# Fitting a Nanobody to a Winged Helix Domain

The surface covered by this nanobody runs from a helix, through a short turn, onto a strand, and takes in residues near both ends of the target chain. It belongs to a DprA winged helix domain-containing protein from Halogranum. Every structure and every verdict on binding here comes from computation rather than measurement.

Target sequence: MRNSRTPLSASAEEALDLLRPEIEATSTGLSRSTAESRLADREFTADDAAAVLTELLQKGYLYEVDGLLRLP

Starting nanobody: EVQLVESGGGLVQAGGSLRLSCAASGFTVSDYAMTWYRQAPGKEREWVAAIFVYFSPVYADSVKGRFTISRDNSKNTVYLQMNSLKPEDTAVYYCNVQFYSASGPDKEYWGQGTQVTVSS

Predicted starting complex, target first:
Amino acid sequence: MRNSRTPLSASAEEALDLLRPEIEATSTGLSRSTAESRLADREFTADDAAAVLTELLQKGYLYEVDGLLRLP
Amino acid sequence: EVQLVESGGGLVQAGGSLRLSCAASGFTVSDYAMTWYRQAPGKEREWVAAIFVYFSPVYADSVKGRFTISRDNSKNTVYLQMNSLKPEDTAVYYCNVQFYSASGPDKEYWGQGTQVTVSS
Repeated sequence: MRNSRTPLSASAEEALDLLRPEIEATSTGLSRSTAESRLADREFTADDAAAVLTELLQKGYLYEVDGLLRLP
Repeated sequence: EVQLVESGGGLVQAGGSLRLSCAASGFTVSDYAMTWYRQAPGKEREWVAAIFVYFSPVYADSVKGRFTISRDNSKNTVYLQMNSLKPEDTAVYYCNVQFYSASGPDKEYWGQGTQVTVSS
């Protein structure tokens, strides 16, 4: 019984679920600006979109390569 | 003050091995994602591998199965073990850490680089 993940806020968890299929559909990753646009389409404010992406990056649920977001 | 110092580069024949080190100060390597990049002459800097706090490391397709990233927390050091080296691996290798704040990407730190030269 081992939890290998730092807990996410509810909004960050929702954001990850929304972005995961699109990130998985690309071999190179998803730009931060595209990710913010997708979150805005799903009723995140600009500030909330930036905050949840920062949380995901800080906690290691996403990482960046050449400005593109990827799943570990 | 955050500093990263790479070492372990050198000249090696194709098929050989090298282990690069990235000694860190000013932060604890086990608390952050750490990344290796490389840059060959006349080319853009290329991402090579990353090590994470809670997830398995990831590798560029060009190095999968040959390179291994690891860390030794007692030495505050990240390693890149490079096996089955090819002339195409010739580059300056850099380690990197990117910090984040509530407003997005924050400070980014690079080492000075260590030269790896693979002769045929």

Numbering runs sequentially along each chain, with no antibody scheme, and residues belong to the binder unless marked as the target's.

At the start, Phe52 and Val58 in the CDR2 loop lie against target Tyr63 and Pro72. Phe55 covers target Gly60, Tyr61 and Pro72, while Tyr54 touches target Ser4 and hydrogen-bonds to target Thr6. In CDR3, Tyr100 meets target Leu57, Gln58 and Glu64, and Gly104 makes a backbone hydrogen bond to target Thr54. Framework Trp47 rests on target Val65. Each round applies replacements to the current lead, the best design so far.

## CDR2 and its neighbours

Round 1. The binder with Tyr54Asn/Val58Pro/Gly104Thr is predicted to underperform the starting design. All three original residues touch the target, and the variant has no reliable pose to show what becomes of those contacts. Introducing proline and removing glycine both restrict a backbone, which may matter, but no single replacement can be blamed. The starting design stays.

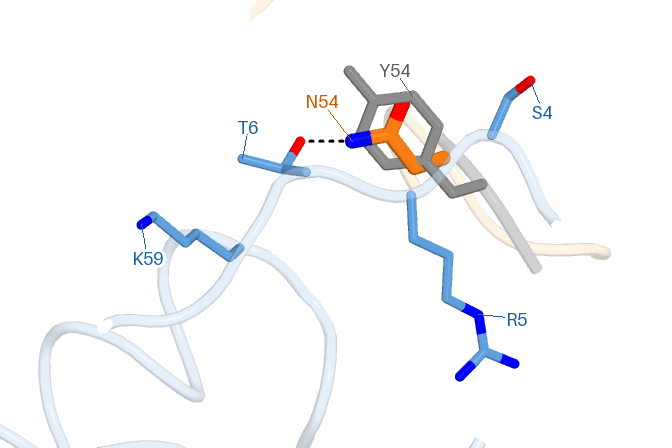
Tyr54Asn near target Ser4, Arg5 and Thr6, with the old side chain gray, the new one orange and target residues blue. In every panel, a dashed line is a polar contact in that particular model; some don't hold up in repeat predictions, and the text doesn't count them.

Round 2. For Ala33Ile/Val53Ile, the prediction in brief is much better. Neither original residue has a steady partner, whereas Ile33 in CDR1 reaches target Gly60 and Ile53 lies against target Lys59. The pose shifts, bringing Tyr54 onto target Tyr61 and giving Ser101 a backbone hydrogen bond to target Thr54. The larger aliphatic side chains plausibly fill space around the turn. Both are carried forward.

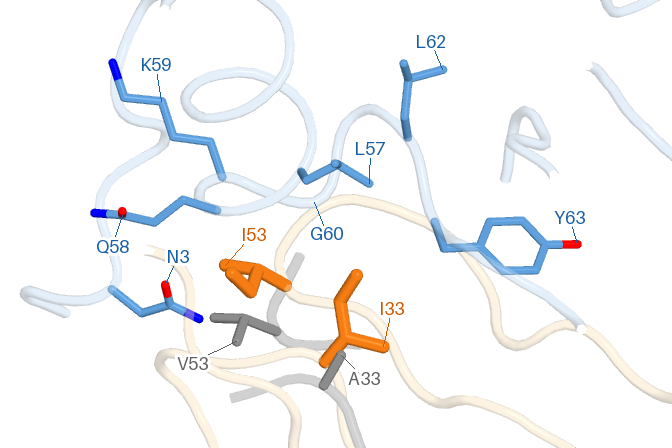
Ala33Ile/Val53Ile beside target Lys59, Gly60 and Tyr63.

Round 3. Phe52Val/Tyr54Asn/Gln98Asn seems to help predicted binding. Val52 keeps target Tyr63 but gives up target Pro72. Asn54 exchanges target Tyr61 for target Ser4 and Arg5, and hydrogen-bonds to target Thr6, a reasonable role for a small amide beside a polar loop. Position 98 has no steady partner either way.

Elsewhere, Ala102 gains contact with target Thr54 and Asp106 forms a salt bridge with target Arg32, while Tyr100 and Pro105 lose packing against target Gln58 and Arg32, respectively. The credit cannot be divided, and all three replacements enter the lead.

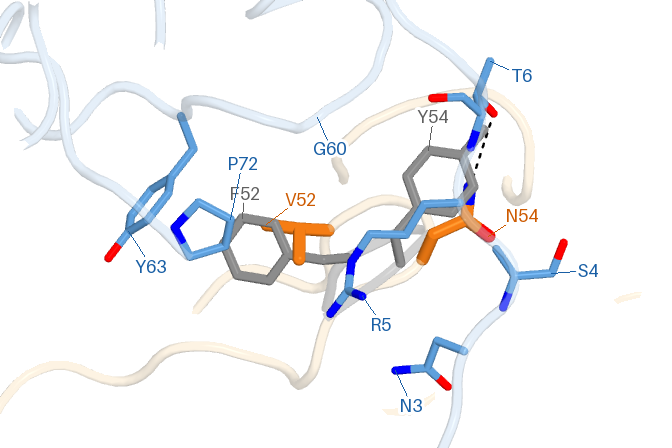
Phe52Val/Tyr54Asn with target Arg5, Thr6, Tyr63 and Pro72.

## Position 100 and the helix-to-strand corner

Round 4. Tyr100Phe is evaluated for its effect on binding, and the computed call is strongly unfavorable. Tyrosine lies against target Leu57 and Glu64, hydrogen-bonds to that glutamate, and makes a backbone hydrogen bond to target Gln58. Phenylalanine keeps the leucine contact and backbone bond, and packs against target Arg32 and Gln58, but loses the glutamate. Since only a hydroxyl is removed, its bond to the carboxylate is probably important. Tyr100 stays.

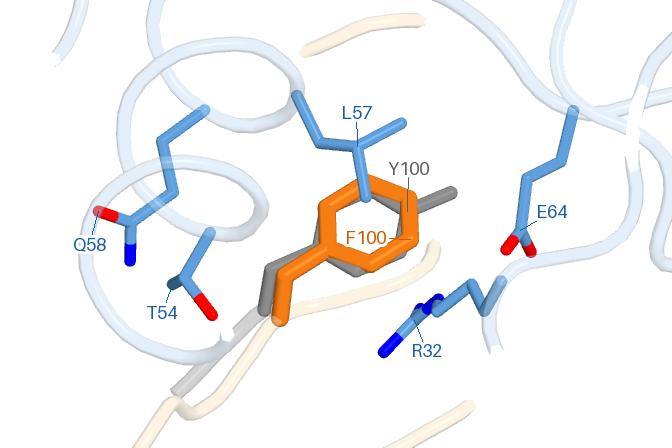
Tyr100Phe among target Arg32, Leu57, Gln58 and Glu64.

Round 5. Variant Asn54Arg/Phe55Tyr/Tyr100Asn shows a large loss in predicted affinity and is dropped. No dependable pose emerges. Asparagine is probably too short to span target Leu57 and Glu64 as Tyr100 does. The CDR2 replacements may also disturb Asn54's bond to target Thr6 and Phe55's packing against target Arg5, Gly60, Tyr61 and Pro72.

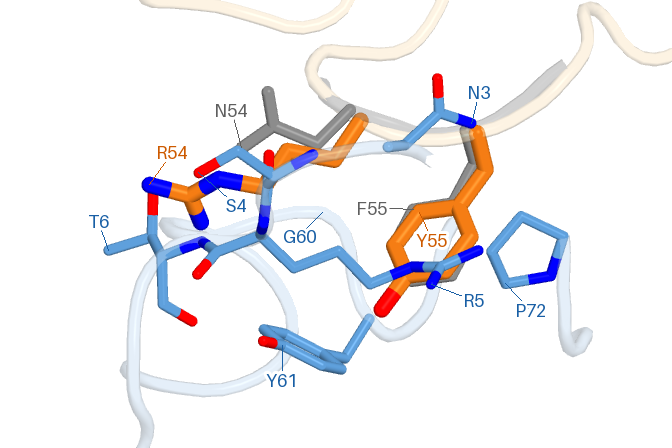
Asn54Arg/Phe55Tyr laid onto the earlier design's pose, near target Arg5, Thr6, Tyr61 and Pro72.

Round 6. The binder with Asn54Tyr/Tyr100Leu is expected to fall far short of the current lead, which stands. Its position on the target is uncertain. Leucine cannot hydrogen-bond to target Glu64 through its side chain, and position 54 trades the amide beside target Thr6 for a bulky ring. Either could contribute.

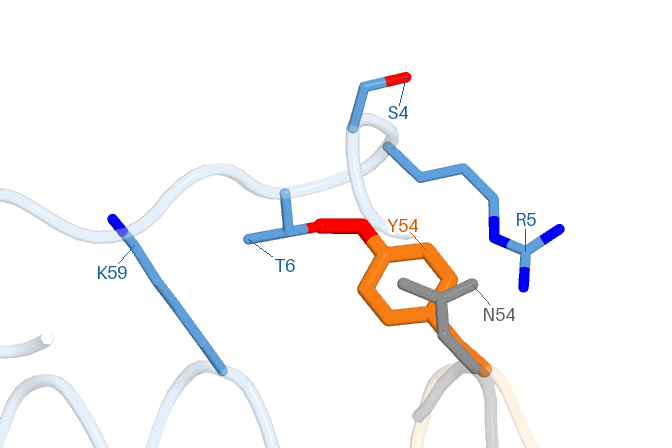
Asn54Tyr beside target Ser4, Arg5, Thr6 and Lys59.

Round 7. Summed up, the forecast for Asn54Leu/Phe55Ser/Tyr100Trp is far worse. With no trustworthy pose, only chemistry offers reasons: leucine lacks the amide that suits target Thr6, serine removes a broad packing surface, and tryptophan places its hydrogen-bond donor differently from tyrosine. None is kept.

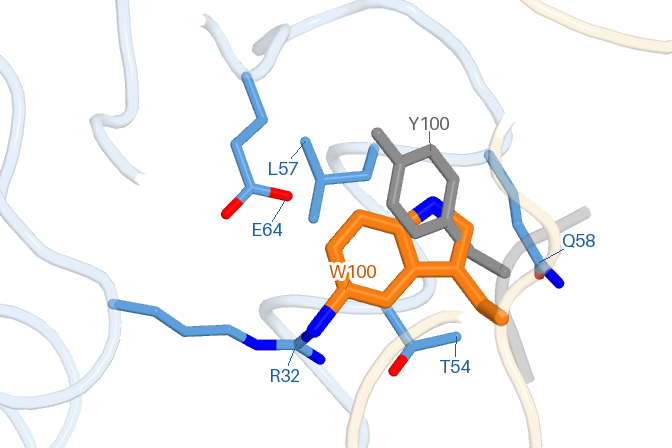
Tyr100Trp with target Leu57, Gln58 and Glu64.

Round 8. Asp31Arg/Ile33Val/Tyr100Val appears to hurt modelled binding badly. Position 31 only grazes target Gln58, before and after. Ile33 packs against target Gly60 and Tyr63, but valine scarcely reaches the latter. Val100 holds target Leu57 and Gln58 while losing target Glu64, and Asp106 now sits near that glutamate. Lost contacts and repulsion between the two acids are plausible causes. The lead is unchanged.

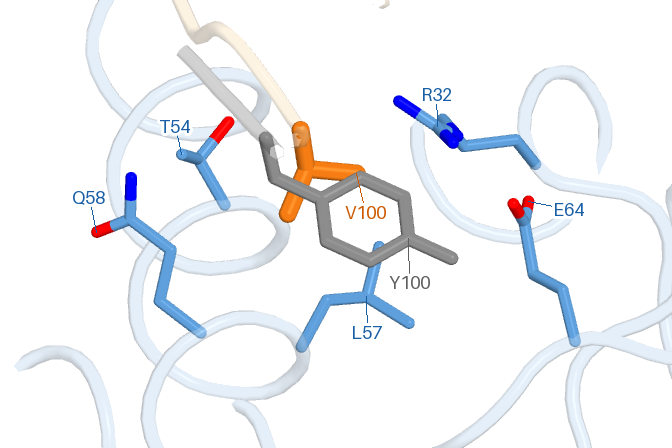
Tyr100Val near target Leu57, Gln58 and Glu64.

## The loops facing the target's turn and strand

Round 9. Variant Ser56Gly brings a gain in predicted affinity and becomes the current lead. Neither residue contacts the target steadily, so the effect is presumably indirect, with glycine letting CDR2 settle differently. Val52 gains target Gly60 and Asn54 bonds to the backbone of target Lys59, while Ile33 leaves target Gly60 and Asn54 stops packing against target Arg5.

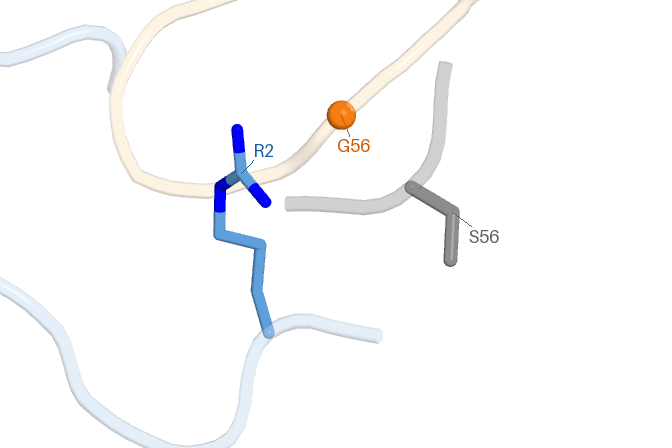
Ser56Gly shown with target Arg2.

Round 10. For Phe55Asp/Val58Leu, the computed verdict on binding is strongly unfavorable. In the lead, both positions touch target Pro72, and Val58 also meets target Tyr63. The variant cannot be placed reliably. A carboxylate probably suits the nonpolar proline ring poorly, although leucine's different shape may share the blame. Both are discarded.

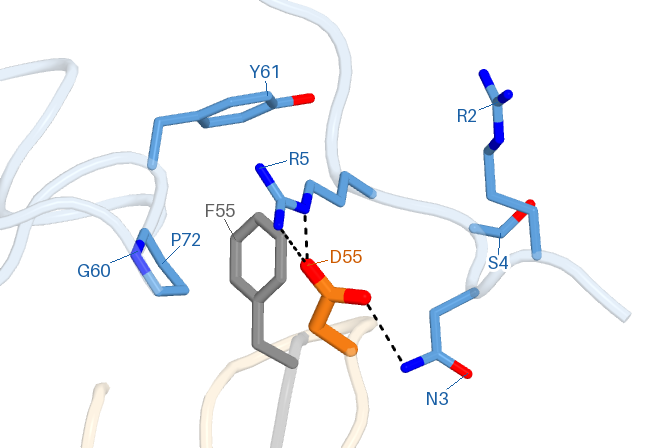
Phe55Asp near target Arg5, Gly60, Tyr61 and Pro72.

Round 11. The binder with Tyr100Phe, now in the Gly56 background, is predicted to underperform the current lead. Contact with target Leu57 and the backbone bond to target Gln58 survive, but target Glu64 is lost again. Asn54's bond to target Lys59 and Val58's contact with target Pro72 also disappear. The penalty is milder than in round 4, yet it points to the same hydroxyl, and tyrosine stays.

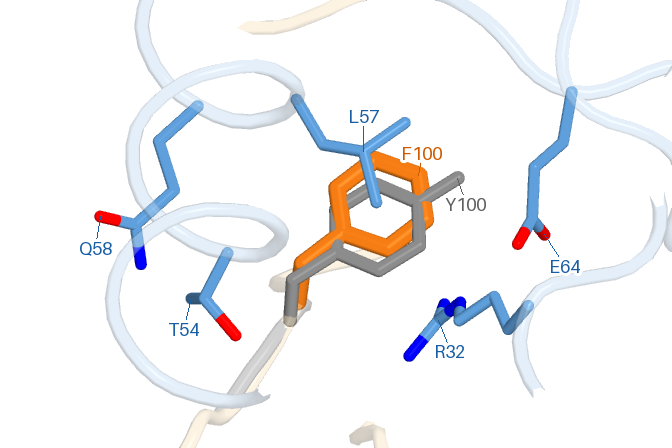
Tyr100Phe beside target Thr54, Leu57, Gln58 and Glu64.

Round 12. Put briefly, Asn54Phe/Tyr100Gln/Ala102Tyr is predicted to be much worse. No credible pose is found. Phenylalanine has no polar group to offer target Thr6, and glutamine lacks Tyr100's ring. Ala102 sits against target Ala51 and Thr54, where a tyrosine might crowd the helix. The variant is set aside.

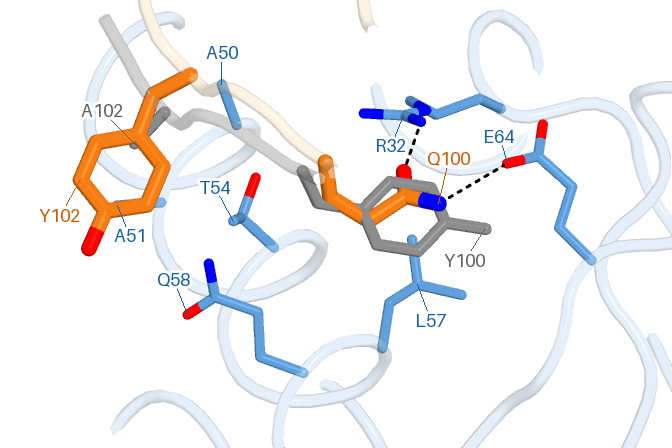
Tyr100Gln/Ala102Tyr with target Ala51, Thr54, Leu57 and Glu64.

Round 13. Ile33Ala seems to make little difference to predicted binding. Alanine loses target Tyr63 and Val58 loses target Pro72, while Tyr37 gains a possibly compensating hydrogen bond to the backbone of target Asp66. The lead keeps Ile33, although it looks dispensable here. This hints that Ile53 matters more in round 2, but the backgrounds differ.

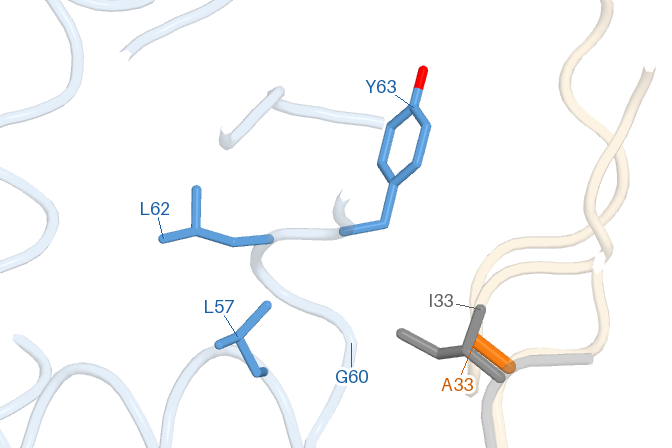
Ile33Ala near target Gly60, Leu62 and Tyr63.

Round 14. Variant Ile33Tyr/Phe55Asn/Val58Ile suffers a large loss in computed affinity and is not retained. The original residues all lie on the patch formed by target Tyr63 and Pro72. Enlarging two while making the third small and polar may spoil the fit, but the pose is too uncertain to tell.

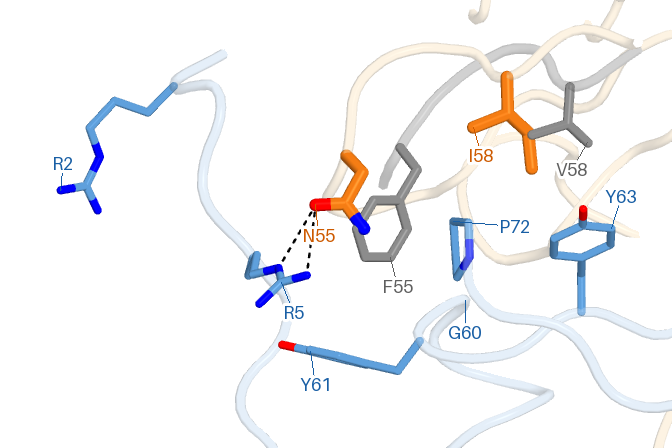
Phe55Asn/Val58Ile with target Tyr61, Tyr63 and Pro72.

Round 15. When Ile53Glu/Asn54Tyr is assessed for binding, the prediction is strongly unfavorable. Glu53 loses isoleucine's contact with target Lys59 and forms no salt bridge, despite the opposite charge. Tyr54 packs against target Ser4 and Arg5 and makes a backbone bond to target Arg2, but the bonds to target Thr6 and Lys59 vanish.

The changes spread: Tyr32 and Ile33 gain target Gln58 and Gly60, respectively, while Val52 loses target Tyr63 and Tyr100 loses target Glu64. The new contacts apparently cannot repay these losses, and the lead stands.

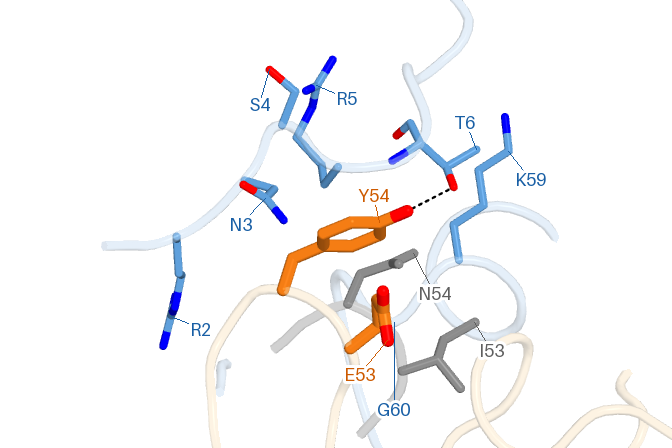
Ile53Glu/Asn54Tyr among target Arg2, Ser4, Arg5, Thr6 and Lys59.

## CDR3 and the surrounding loops

Round 16. The binder with Ser101Phe is predicted to trail the current lead by a wide margin. Serine's backbone hydrogen bond to target Thr54 gives way to packing against target Gln58. Ala102 stops packing against target Ala51 and Thr54, and Asp106 loses its salt bridge to target Arg32. The ring seems to displace this stretch of CDR3 from the helix, so serine stays.

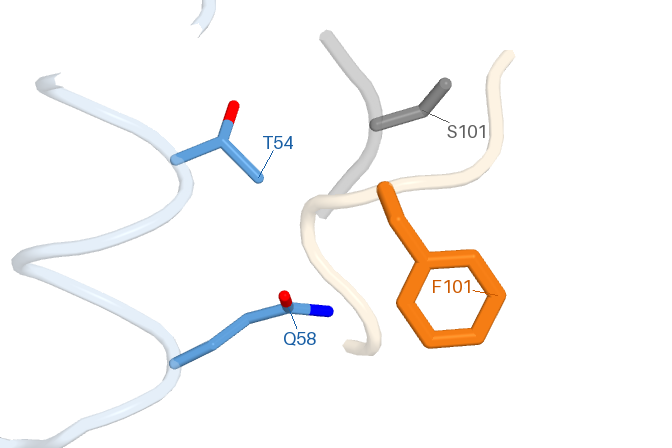
Ser101Phe beside target Thr54 and Gln58.

Round 17. The short summary of Asp31Trp/Phe55Tyr/Gly56Ser is a far worse prediction. Trp31 merely brushes target Gln58, where aspartate has no steady contact. Tyr55 keeps target Pro72, and position 56 still has no partner. The losses occur elsewhere: Val52 leaves target Gly60, Asn54 loses its bond to target Lys59, and Tyr100 loses its backbone bond to target Gln58. The first two reverse the gains of round 9, suggesting that Gly56Ser contributes. Nothing is carried forward.

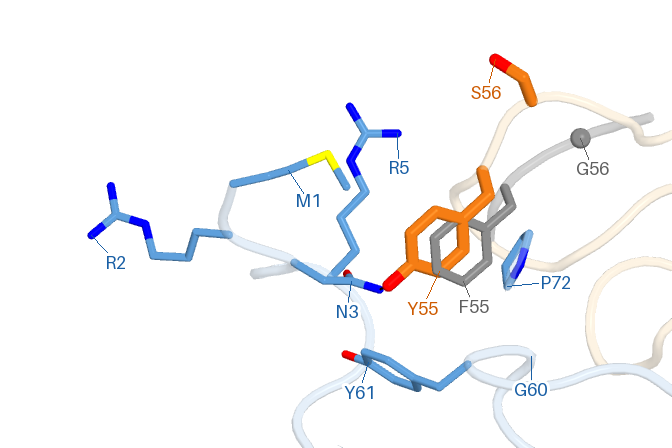
Phe55Tyr/Gly56Ser near target Arg2, Arg5, Gly60 and Pro72.

Round 18. Tyr100Asp appears to damage predicted binding severely and is dropped. The variant has no convincing pose. Aspartate removes the ring that lies against target Leu57 and, in the lead's arrangement, would bring a negative charge toward target Glu64 in place of a hydrogen-bond donor.

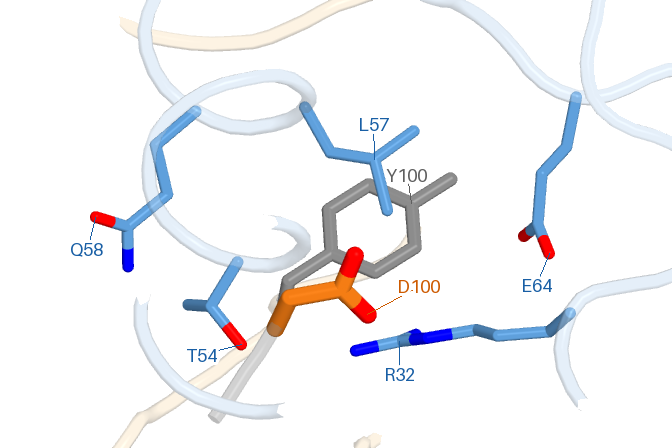
Tyr100Asp laid onto the earlier design's pose, with target Leu57, Gln58 and Glu64.

Round 19. Variant Asn98Lys yields a gain in predicted affinity and is kept. Asparagine hardly reaches target Glu64, whereas the longer, positively charged lysine forms a salt bridge with it. Tyr100 retains its own bond to that glutamate. Asn54 loses its bond to the backbone of target Lys59, a cost the new charge pair apparently outweighs.

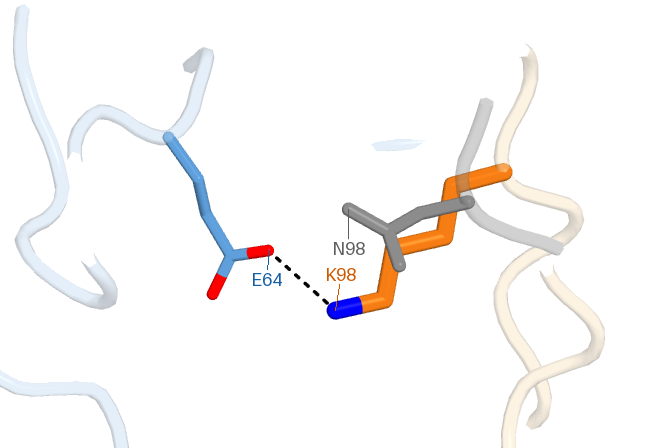
Asn98Lys beside target Glu64.

## The whole interface

The best design is the lead from round 19. It carries Ala33Ile/Phe52Val/Val53Ile/Tyr54Asn/Ser56Gly/Gln98Lys, has a confidently modelled interface, and is predicted to bind far better than the start.

Final nanobody: EVQLVESGGGLVQAGGSLRLSCAASGFTVSDYIMTWYRQAPGKEREWVAAIVINFGPVYADSVKGRFTISRDNSKNTVYLQMNSLKPEDTAVYYCNVKFYSASGPDKEYWGQGTQVTVSS

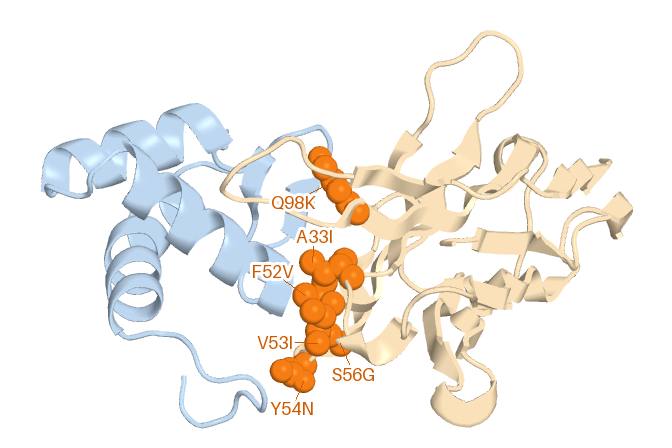
The final complex, with the target pale blue, the binder pale orange and side chains that differ from the start as orange spheres.

The predictions most clearly favor tyrosine at position 100, with its ring against target Leu57 and its hydroxyl bonded to target Glu64. Every variant replacing it fares worse, even phenylalanine alone. Lysine at 98 gives the same glutamate a positive partner. Along the helix, small residues at 101 and 102 accompany backbone bonds to target Thr54, while Asp106 pairs with target Arg32.

In CDR2, the predictions favor nonpolar side chains at 52, 55 and 58 over target Tyr63 and Pro72, isoleucine at 53 against target Lys59, and a small amide at 54 for target Thr6. These preferences come from combined replacements and are less certain than the benefit of glycine at 56, which is tested alone. Framework Trp47, never varied, covers target Tyr63 and Val65, and position 33 accepts either isoleucine or alanine.

The changes to avoid, by these predictions, are removing the hydroxyl at 100 and placing a bulky ring at 101, and, more tentatively, bringing acids near target Glu64 or putting polar side chains at 53 and 55.